Target, a type II toxin-antitoxin system RelE/ParE family toxin from Bacteroidota: MRYKLIIQPEVFEDIQQGIDWYNSRQKGLGKRFFNAVQHEYKTLRVNPGFQVRYDEVKCLPVKKFPYMIHYYINEESKTVVIMGVINTYLNPSIWEKRTGKIN

Starting antibody Fv, numbered sequentially along each chain: VH: EVKLVESGGGLVQPGGSRKLSCAASGFDFDLYHMAWVRQAPGKGPEWVAFILGVSDQAYYADTVTGRFTISRENAKNTLYLEMSSLRSEDTAMYYCARGDFDTFLSQILDYWGQGTSVTVSS VL: DVVMTQTPLSLPVSLGDQASISCRSSQSLQKSRRKRSVHWYLQKPGQSPKLLIYKVSNRFSGVPDRFSGSGSGTDFTLKISRVEAEDLGVYFCSQNKDFRSTFGGGTKLEIK

The site spanned a target strand, L5 to I7, and helical surfaces running from F12 to N23 and from K31 to R45. In the starting design, CDR-H2 lay along the strand, CDR-H1 met Q38 and K42, and CDR-H3 covered the hydrophobic F12, I15 and F34, while the light chain reached F12, E13 and Q16. Every structure and outcome described here was computed, and none was measured.

## Mutant 1

The first mutant carried heavy-chain Y59->S/F104->D. Y59 had only grazed target F12, whereas F104 had packed against target F12, I15 and F34, with a backbone hydrogen bond to Q16. The pair produced weaker predicted binding and was dropped. S59 made no stable contact, D104 merely brushed Q16, and heavy-chain L105 lost its packing on Q16. A carboxylate was probably a poor substitute for a ring on this hydrophobic patch.

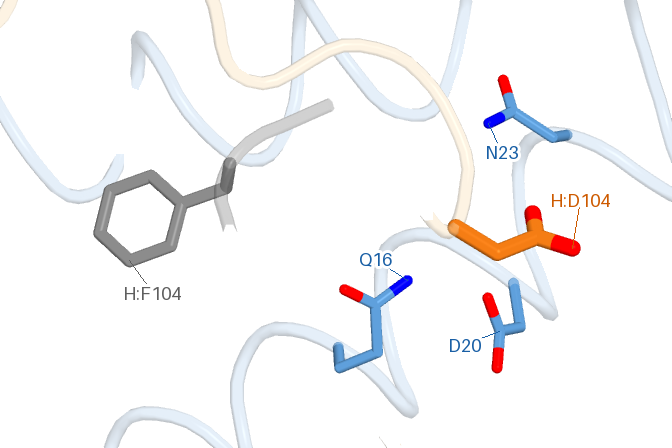
Heavy-chain F104->D near target Q16, D20 and N23, with the old binder laid onto the new pose, the old side chain gray, the new one orange and target residues blue. Only one of the repeated predictions is pictured each time, with dashes for its possible hydrogen bonds; the text follows the consensus of the predictions, so the two can differ.

## Mutant 2

Heavy-chain F104->L was combined with light-chain R34->G, removing an arginine that had formed a salt bridge with target E13 and packed on Q16. With these mutations, the antibody was predicted to bind about equally well, so the starting design remained the running best. L104 reproduced the phenylalanine's contacts, while G34 had no steady partner. Position 104 apparently did not need to be aromatic, and the salt bridge seemed dispensable.

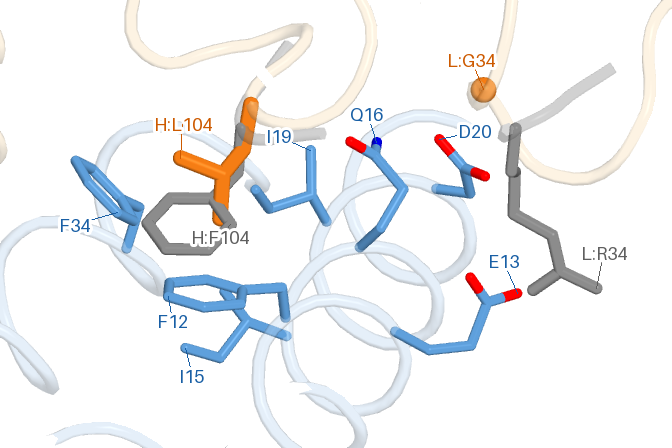
Heavy-chain F104->L and light-chain R34->G, with target residues including F12, E13, I15, Q16 and F34.

## Mutant 3

Heavy-chain F101->V/D102->E altered adjacent CDR-H3 residues. F101 had rested on target K31, F34 and N35, and D102 had skimmed Q16, I19 and K31. The mutations strengthened predicted binding, and this mutant became the running best. V101 retained K31 and F34, while E102 packed on I19 and K31 and made a backbone hydrogen bond to Q16. Heavy-chain Y32 gained a hydrogen bond to target K31, although heavy-chain F104 lost target I15. Glutamate's extra methylene and the smaller valine may have seated the loop better, but their contributions were not separated.

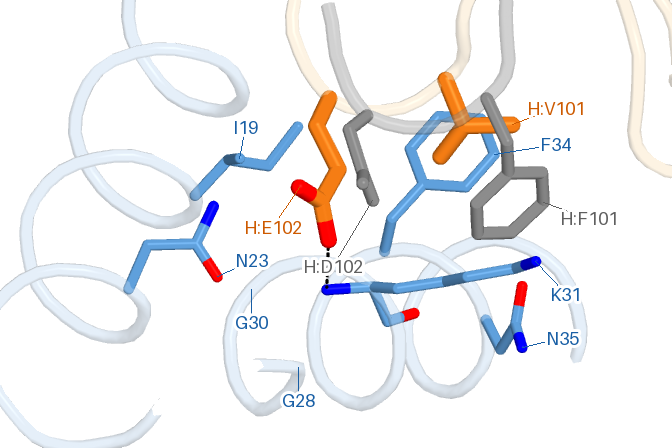
Heavy-chain F101->V/D102->E, with target residues including I19, K31, F34 and N35.

## Mutant 4

Heavy-chain V54->A/E102->A shortened both the new glutamate and a valine that had packed among target Q38, Y41 and K42. The result was much weaker predicted binding. A54 kept Y41 and the valine's backbone hydrogen bond to R45 but lost Q38 and K42, and A102 only grazed I19 and K31. A methyl group probably left too little packing surface at these positions.

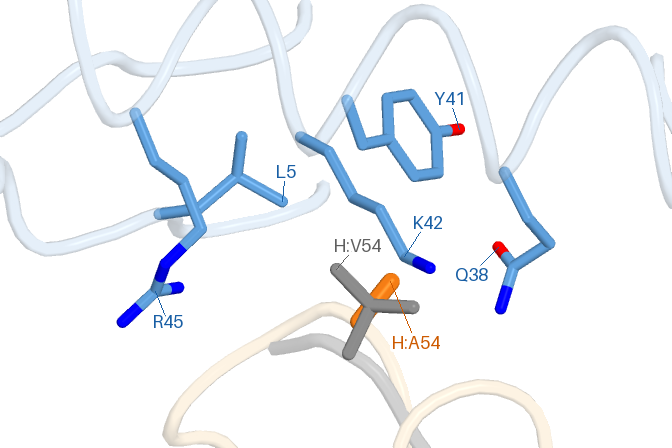
Heavy-chain V54->A beside target L5, Q38, Y41, K42 and R45.

## Mutant 5

Heavy-chain S55->G/L105->F accompanied light-chain F99->V. S55 had hydrogen-bonded to the backbone of target L5 and packed on I7, L105 had engaged target F12, E13 and Q16, and F99 had leaned on F12. So mutated, the antibody was expected to bind worse than the running best. G55 scarcely reached the strand, F105 kept only F12, and V99 lost steady contact. Any of these losses could have been responsible.

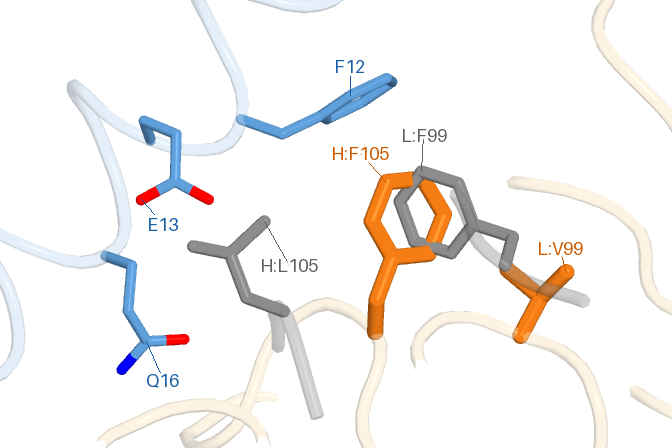
Heavy-chain L105->F and light-chain F99->V beside target F12, E13 and Q16.

## Mutant 6

Heavy-chain V54->Y/E102->W put large aromatics in place of the valine against target Q38, Y41 and K42 and the glutamate against I19 and K31. This greatly weakened predicted binding. The complex could not be modelled with confidence, so no new contacts could be assigned. Crowding at either position was plausible but unconfirmed.

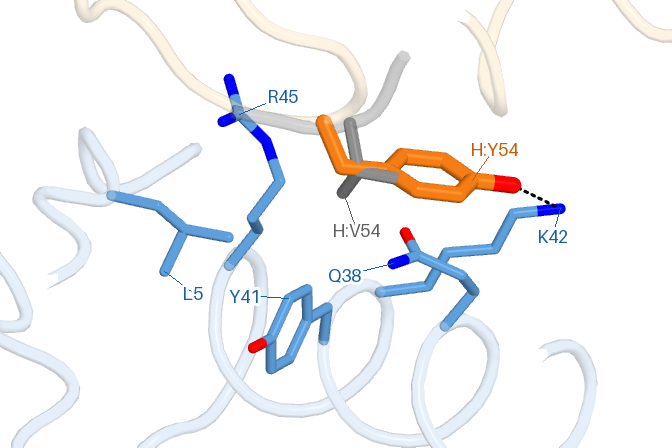
Heavy-chain V54->Y with target L5, Q38, Y41, K42 and R45.

## Mutant 7

Heavy-chain E102->S was paired with light-chain F99->M, replacing residues that had contacted target Q16, I19 and K31, and target F12, respectively. What emerged was weaker predicted binding. M99 still packed on F12, but S102 only brushed Q16, I19 and N23. Heavy-chain Y32 lost its bond to target K31, while heavy-chain L31 gained a backbone bond to target Q38. Serine, like alanine, seemed too short to replace the glutamate.

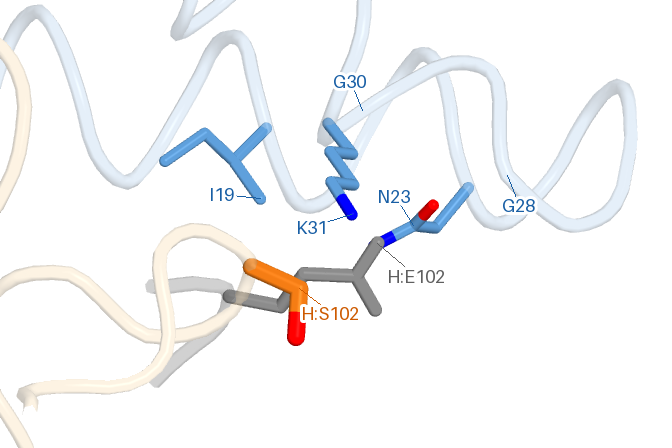
Heavy-chain E102->S, with target residues including I19, N23 and K31.

## Mutant 8

Heavy-chain S55->V/Q57->L exchanged polar residues along the target strand for aliphatic ones. S55 had hydrogen-bonded to the backbone of target L5, and Q57 to that of I7 while packing on I6 and I7. With both replaced, the antibody was predicted to bind far worse. No reliable pose was obtained. Neither new side chain could hydrogen-bond, which probably mattered beside exposed backbone.

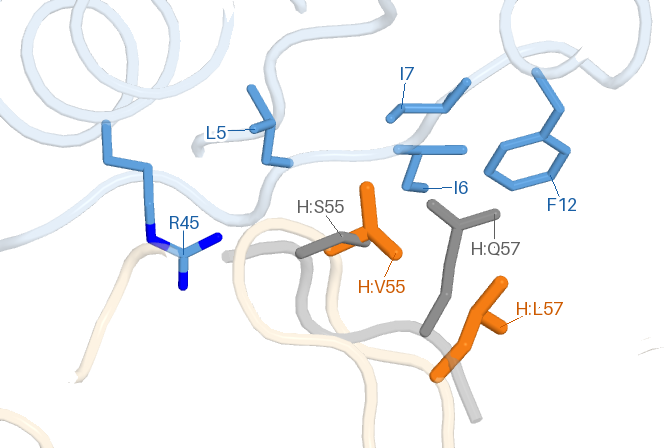
Heavy-chain S55->V/Q57->L with target L5, I6, I7, F12 and R45.

## Mutant 9

Light-chain R34->E/K55->N removed positive charges. In the running best, R34 only grazed target P9, and K55 only grazed target D20. The mutations left predicted binding essentially unchanged and were not retained. Neither new residue held a contact, and the tolerance of a charge reversal suggested that these positions were peripheral.

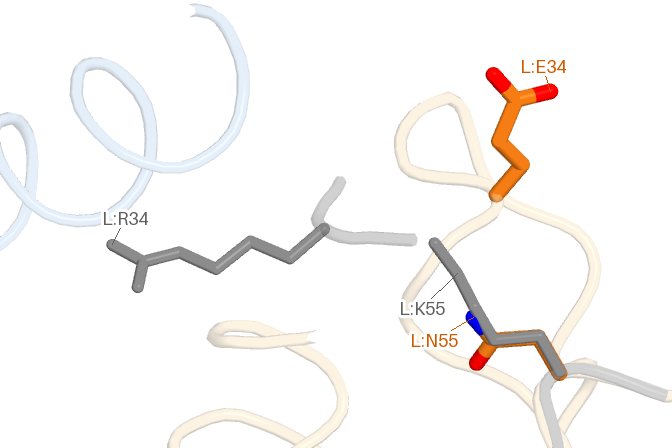
Light-chain R34->E/K55->N, with the old binder laid onto the new pose and no target residue close enough to draw.

## Mutant 10

Heavy-chain L52->H/Q57->E changed a leucine that had packed on target F12 and the glutamine that had held target I6 and I7. Together they produced much weaker predicted binding. H52 packed on I7 instead, and E57 made only glancing contacts. Unlike glutamine, a charged glutamate side chain cannot donate a hydrogen bond, which may explain the lost bond to the I7 backbone. The lost packing on F12 could also have contributed.

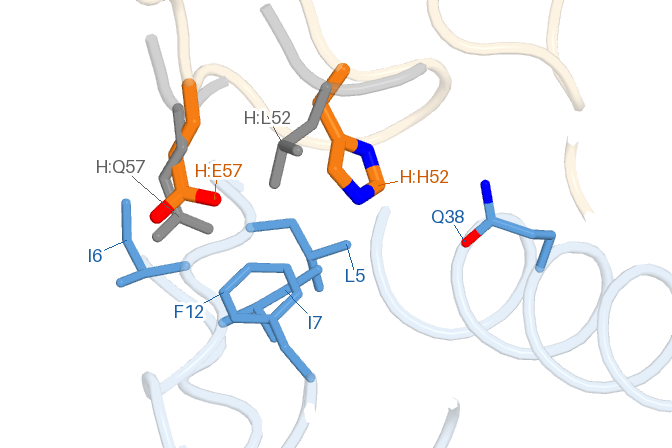
Heavy-chain L52->H/Q57->E, with target residues including I6, I7 and F12.

## Mutant 11

In heavy-chain D56->N/E102->R, two acidic residues were replaced. D56 had formed a salt bridge with target R45 and paired its backbone with that of L5, while E102 had lain against target I19 and K31. This antibody was expected to bind far worse. Its placement on the target was uncertain, leaving only a chemical inference: asparagine could not preserve the salt bridge, and arginine would have brought a like charge near K31.

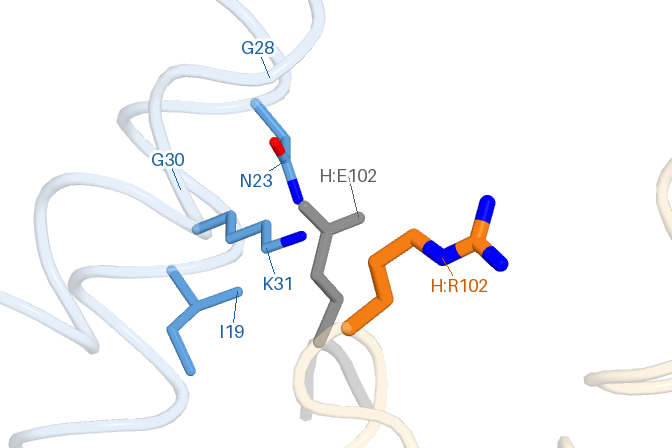
Heavy-chain E102->R, with target residues including I19, N23 and K31.

## Mutant 12

Heavy-chain V101->L/F104->Y slightly enlarged residues that had packed on target K31 and F34, and on target F12 and F34, respectively. The mutations weakened predicted binding. Both positions kept their contacts, Y104 added I15, and heavy-chain L31 gained packing and a backbone bond with target Q38, although heavy-chain Y32 lost its bond to target K31. The contacts did not clearly explain the decline.

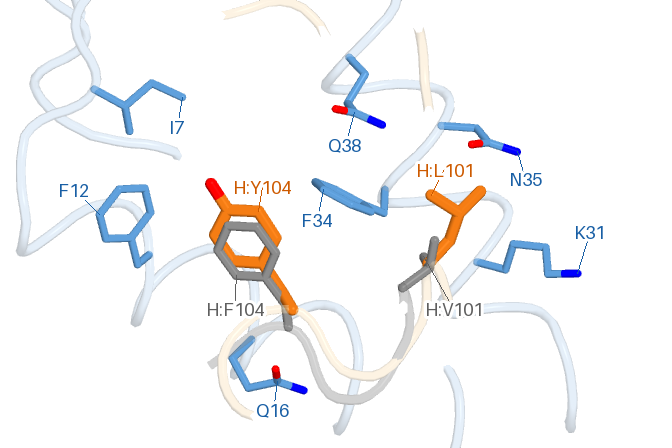
Heavy-chain V101->L/F104->Y, with target residues including F12, Q16, K31 and F34.

## Mutant 13

Heavy-chain L31->Y/Y32->A moved an aromatic one position along CDR-H1. In the running best, L31 packed on target N35 and Y32 hydrogen-bonded to target K31. The result was tighter predicted binding, and this mutant became the running best. Y31 spread across N35, Q38, H39 and K42, with a backbone hydrogen bond to Q38. A32 had no stable contact, and heavy-chain F104 lost target F34. The ring's broad coverage of the helix probably outweighed these losses, though neither mutation was tested alone.

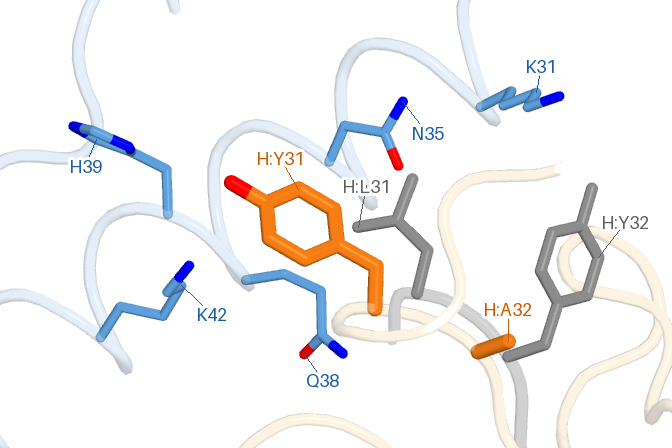
Heavy-chain L31->Y/Y32->A with target K31, N35, Q38, H39 and K42.

## Mutant 14

Heavy-chain Y59->V/E102->M was joined by light-chain F99->I. Y59 had brushed target F12, F99 had packed on it, and E102 had contacted target Q16 and K31. With these changes, the antibody was predicted to bind far worse. V59 lost touch, but I99 kept F12, M102 kept Q16 and K31 and added G30, and light-chain K55 gained a salt bridge with target D20. The contacts offered little explanation, although losing the negative charge near K31 may have mattered.

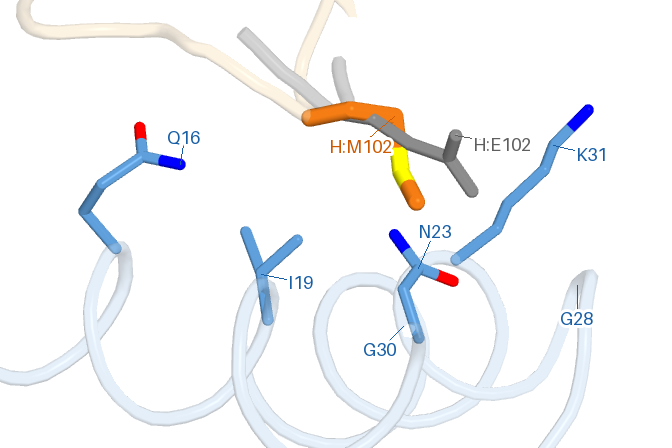
Heavy-chain E102->M, with target residues including Q16, I19, G30 and K31.

## Mutant 15

Light-chain F99->I, opposite target F12, was tried again with heavy-chain Y31->Q/E102->D. Y31 had covered the target helix from N35 to K42, and E102 had held target Q16 and K31. The combination sharply weakened predicted binding. I99 still packed on F12, but Q31 retained only K42 and the backbone bond to Q38, and D102 just skimmed Q16, I19 and N23. Glutamine probably lacked the ring's breadth, and aspartate the glutamate's reach.

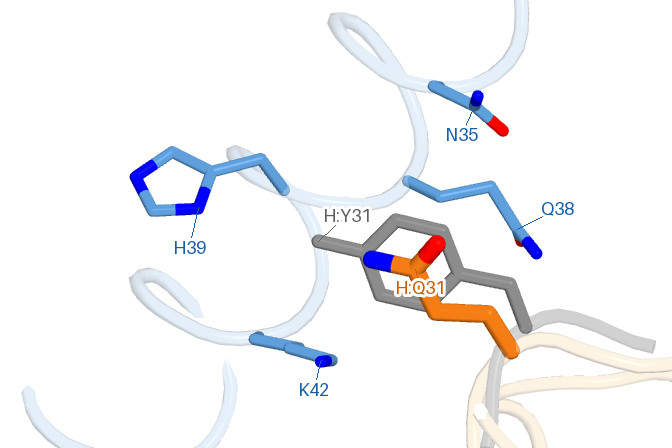
Heavy-chain Y31->Q beside target N35, Q38, H39 and K42.

## Mutant 16

Heavy-chain D56->N/F104->W changed the aspartate paired with target R45 and the phenylalanine that had contacted target F12 and Q16. What followed was much weaker predicted binding. W104 preserved those contacts, whereas N56 had no steady partner. The lost salt bridge was the likelier cause, consistent with mutant 11, though a cost from tryptophan's bulk could not be excluded.

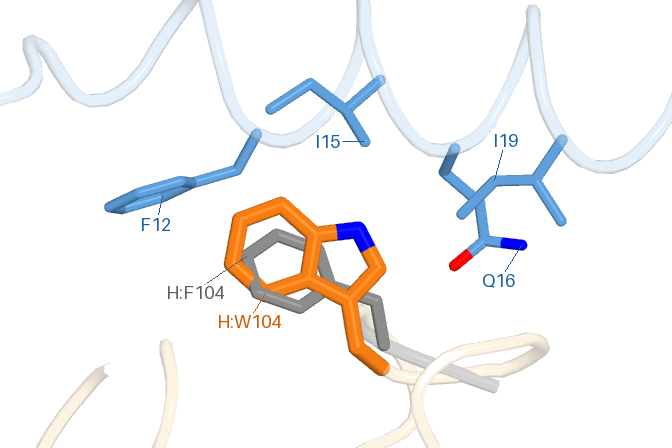
Heavy-chain F104->W beside target F12, I15, Q16 and I19.

## Mutant 17

Heavy-chain I108->A was combined with light-chain R33->N/D98->N. R33 had grazed target E13, and the other two had made no stable contact. With these mutations, the antibody was predicted to bind better, and it became the running best. None of the new residues held the target, but heavy-chain E102 gained a hydrogen bond to target N23, and heavy-chain F104 again packed on target I15 and F34. The effect was presumably indirect, perhaps through a resettling of CDR-H3.

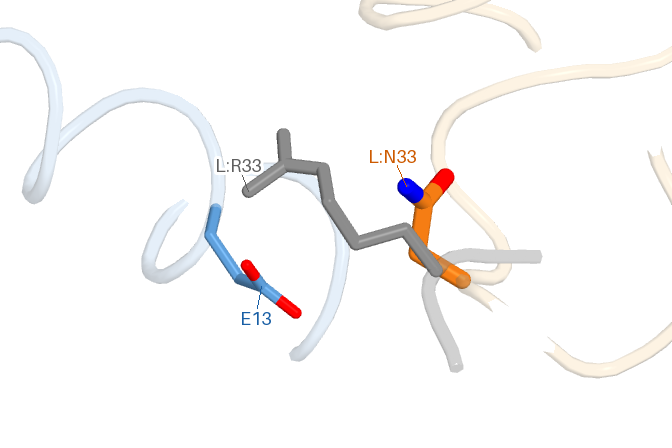
Light-chain R33->N near target E13.

## The resulting design

Mutant 17 was the best overall, carrying heavy-chain L31->Y/Y32->A/F101->V/D102->E/I108->A and light-chain R33->N/D98->N. Its interface was modelled with confidence, and its predicted binding was far better than that of the starting design.

Final sequence: VH: EVKLVESGGGLVQPGGSRKLSCAASGFDFDYAHMAWVRQAPGKGPEWVAFILGVSDQAYYADTVTGRFTISRENAKNTLYLEMSSLRSEDTAMYYCARGDVETFLSQALDYWGQGTSVTVSS VL: DVVMTQTPLSLPVSLGDQASISCRSSQSLQKSNRKRSVHWYLQKPGQSPKLLIYKVSNRFSGVPDRFSGSGSGTDFTLKISRVEAEDLGVYFCSQNKNFRSTFGGGTKLEIK

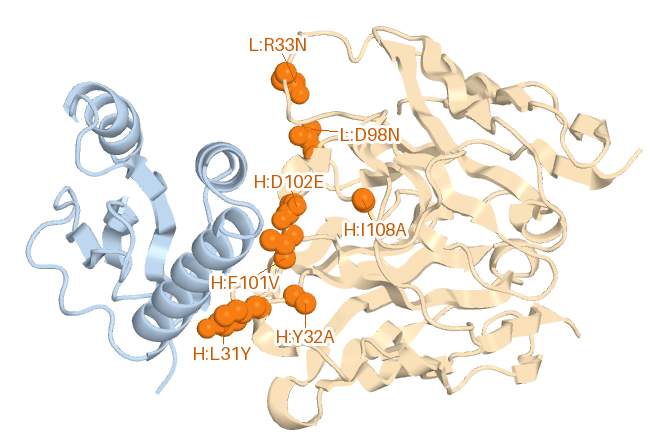
The whole final complex, with the target pale blue, the binder pale orange and side chains that differ from the start as orange spheres.

Because mutations were always made in groups, preferences at single positions remained inferences. Around target F12, I15 and F34, the predictions favored moderately sized hydrophobic side chains: heavy-chain L52, V101, L105 and phenylalanine or leucine at 104, with light-chain F99 alongside. Along the target helix from N35 to K42, they favored a broad ring at heavy-chain 31, a compact valine at 54 and the retained D30 opposite K42. The target strand was best served by the polar heavy-chain S55 and Q57, and target R45 by the acidic D56. Near target Q16, I19, N23 and K31, heavy-chain 102 appeared to need both the length and the charge of glutamate.

The predictions argued against acidic or larger aromatic residues at heavy-chain 104, alanine or tyrosine at 54, aliphatic or acidic replacements facing the strand, and loss of the negative charge at 56 or 102. The positive charges at light-chain 33, 34 and 55 appeared dispensable.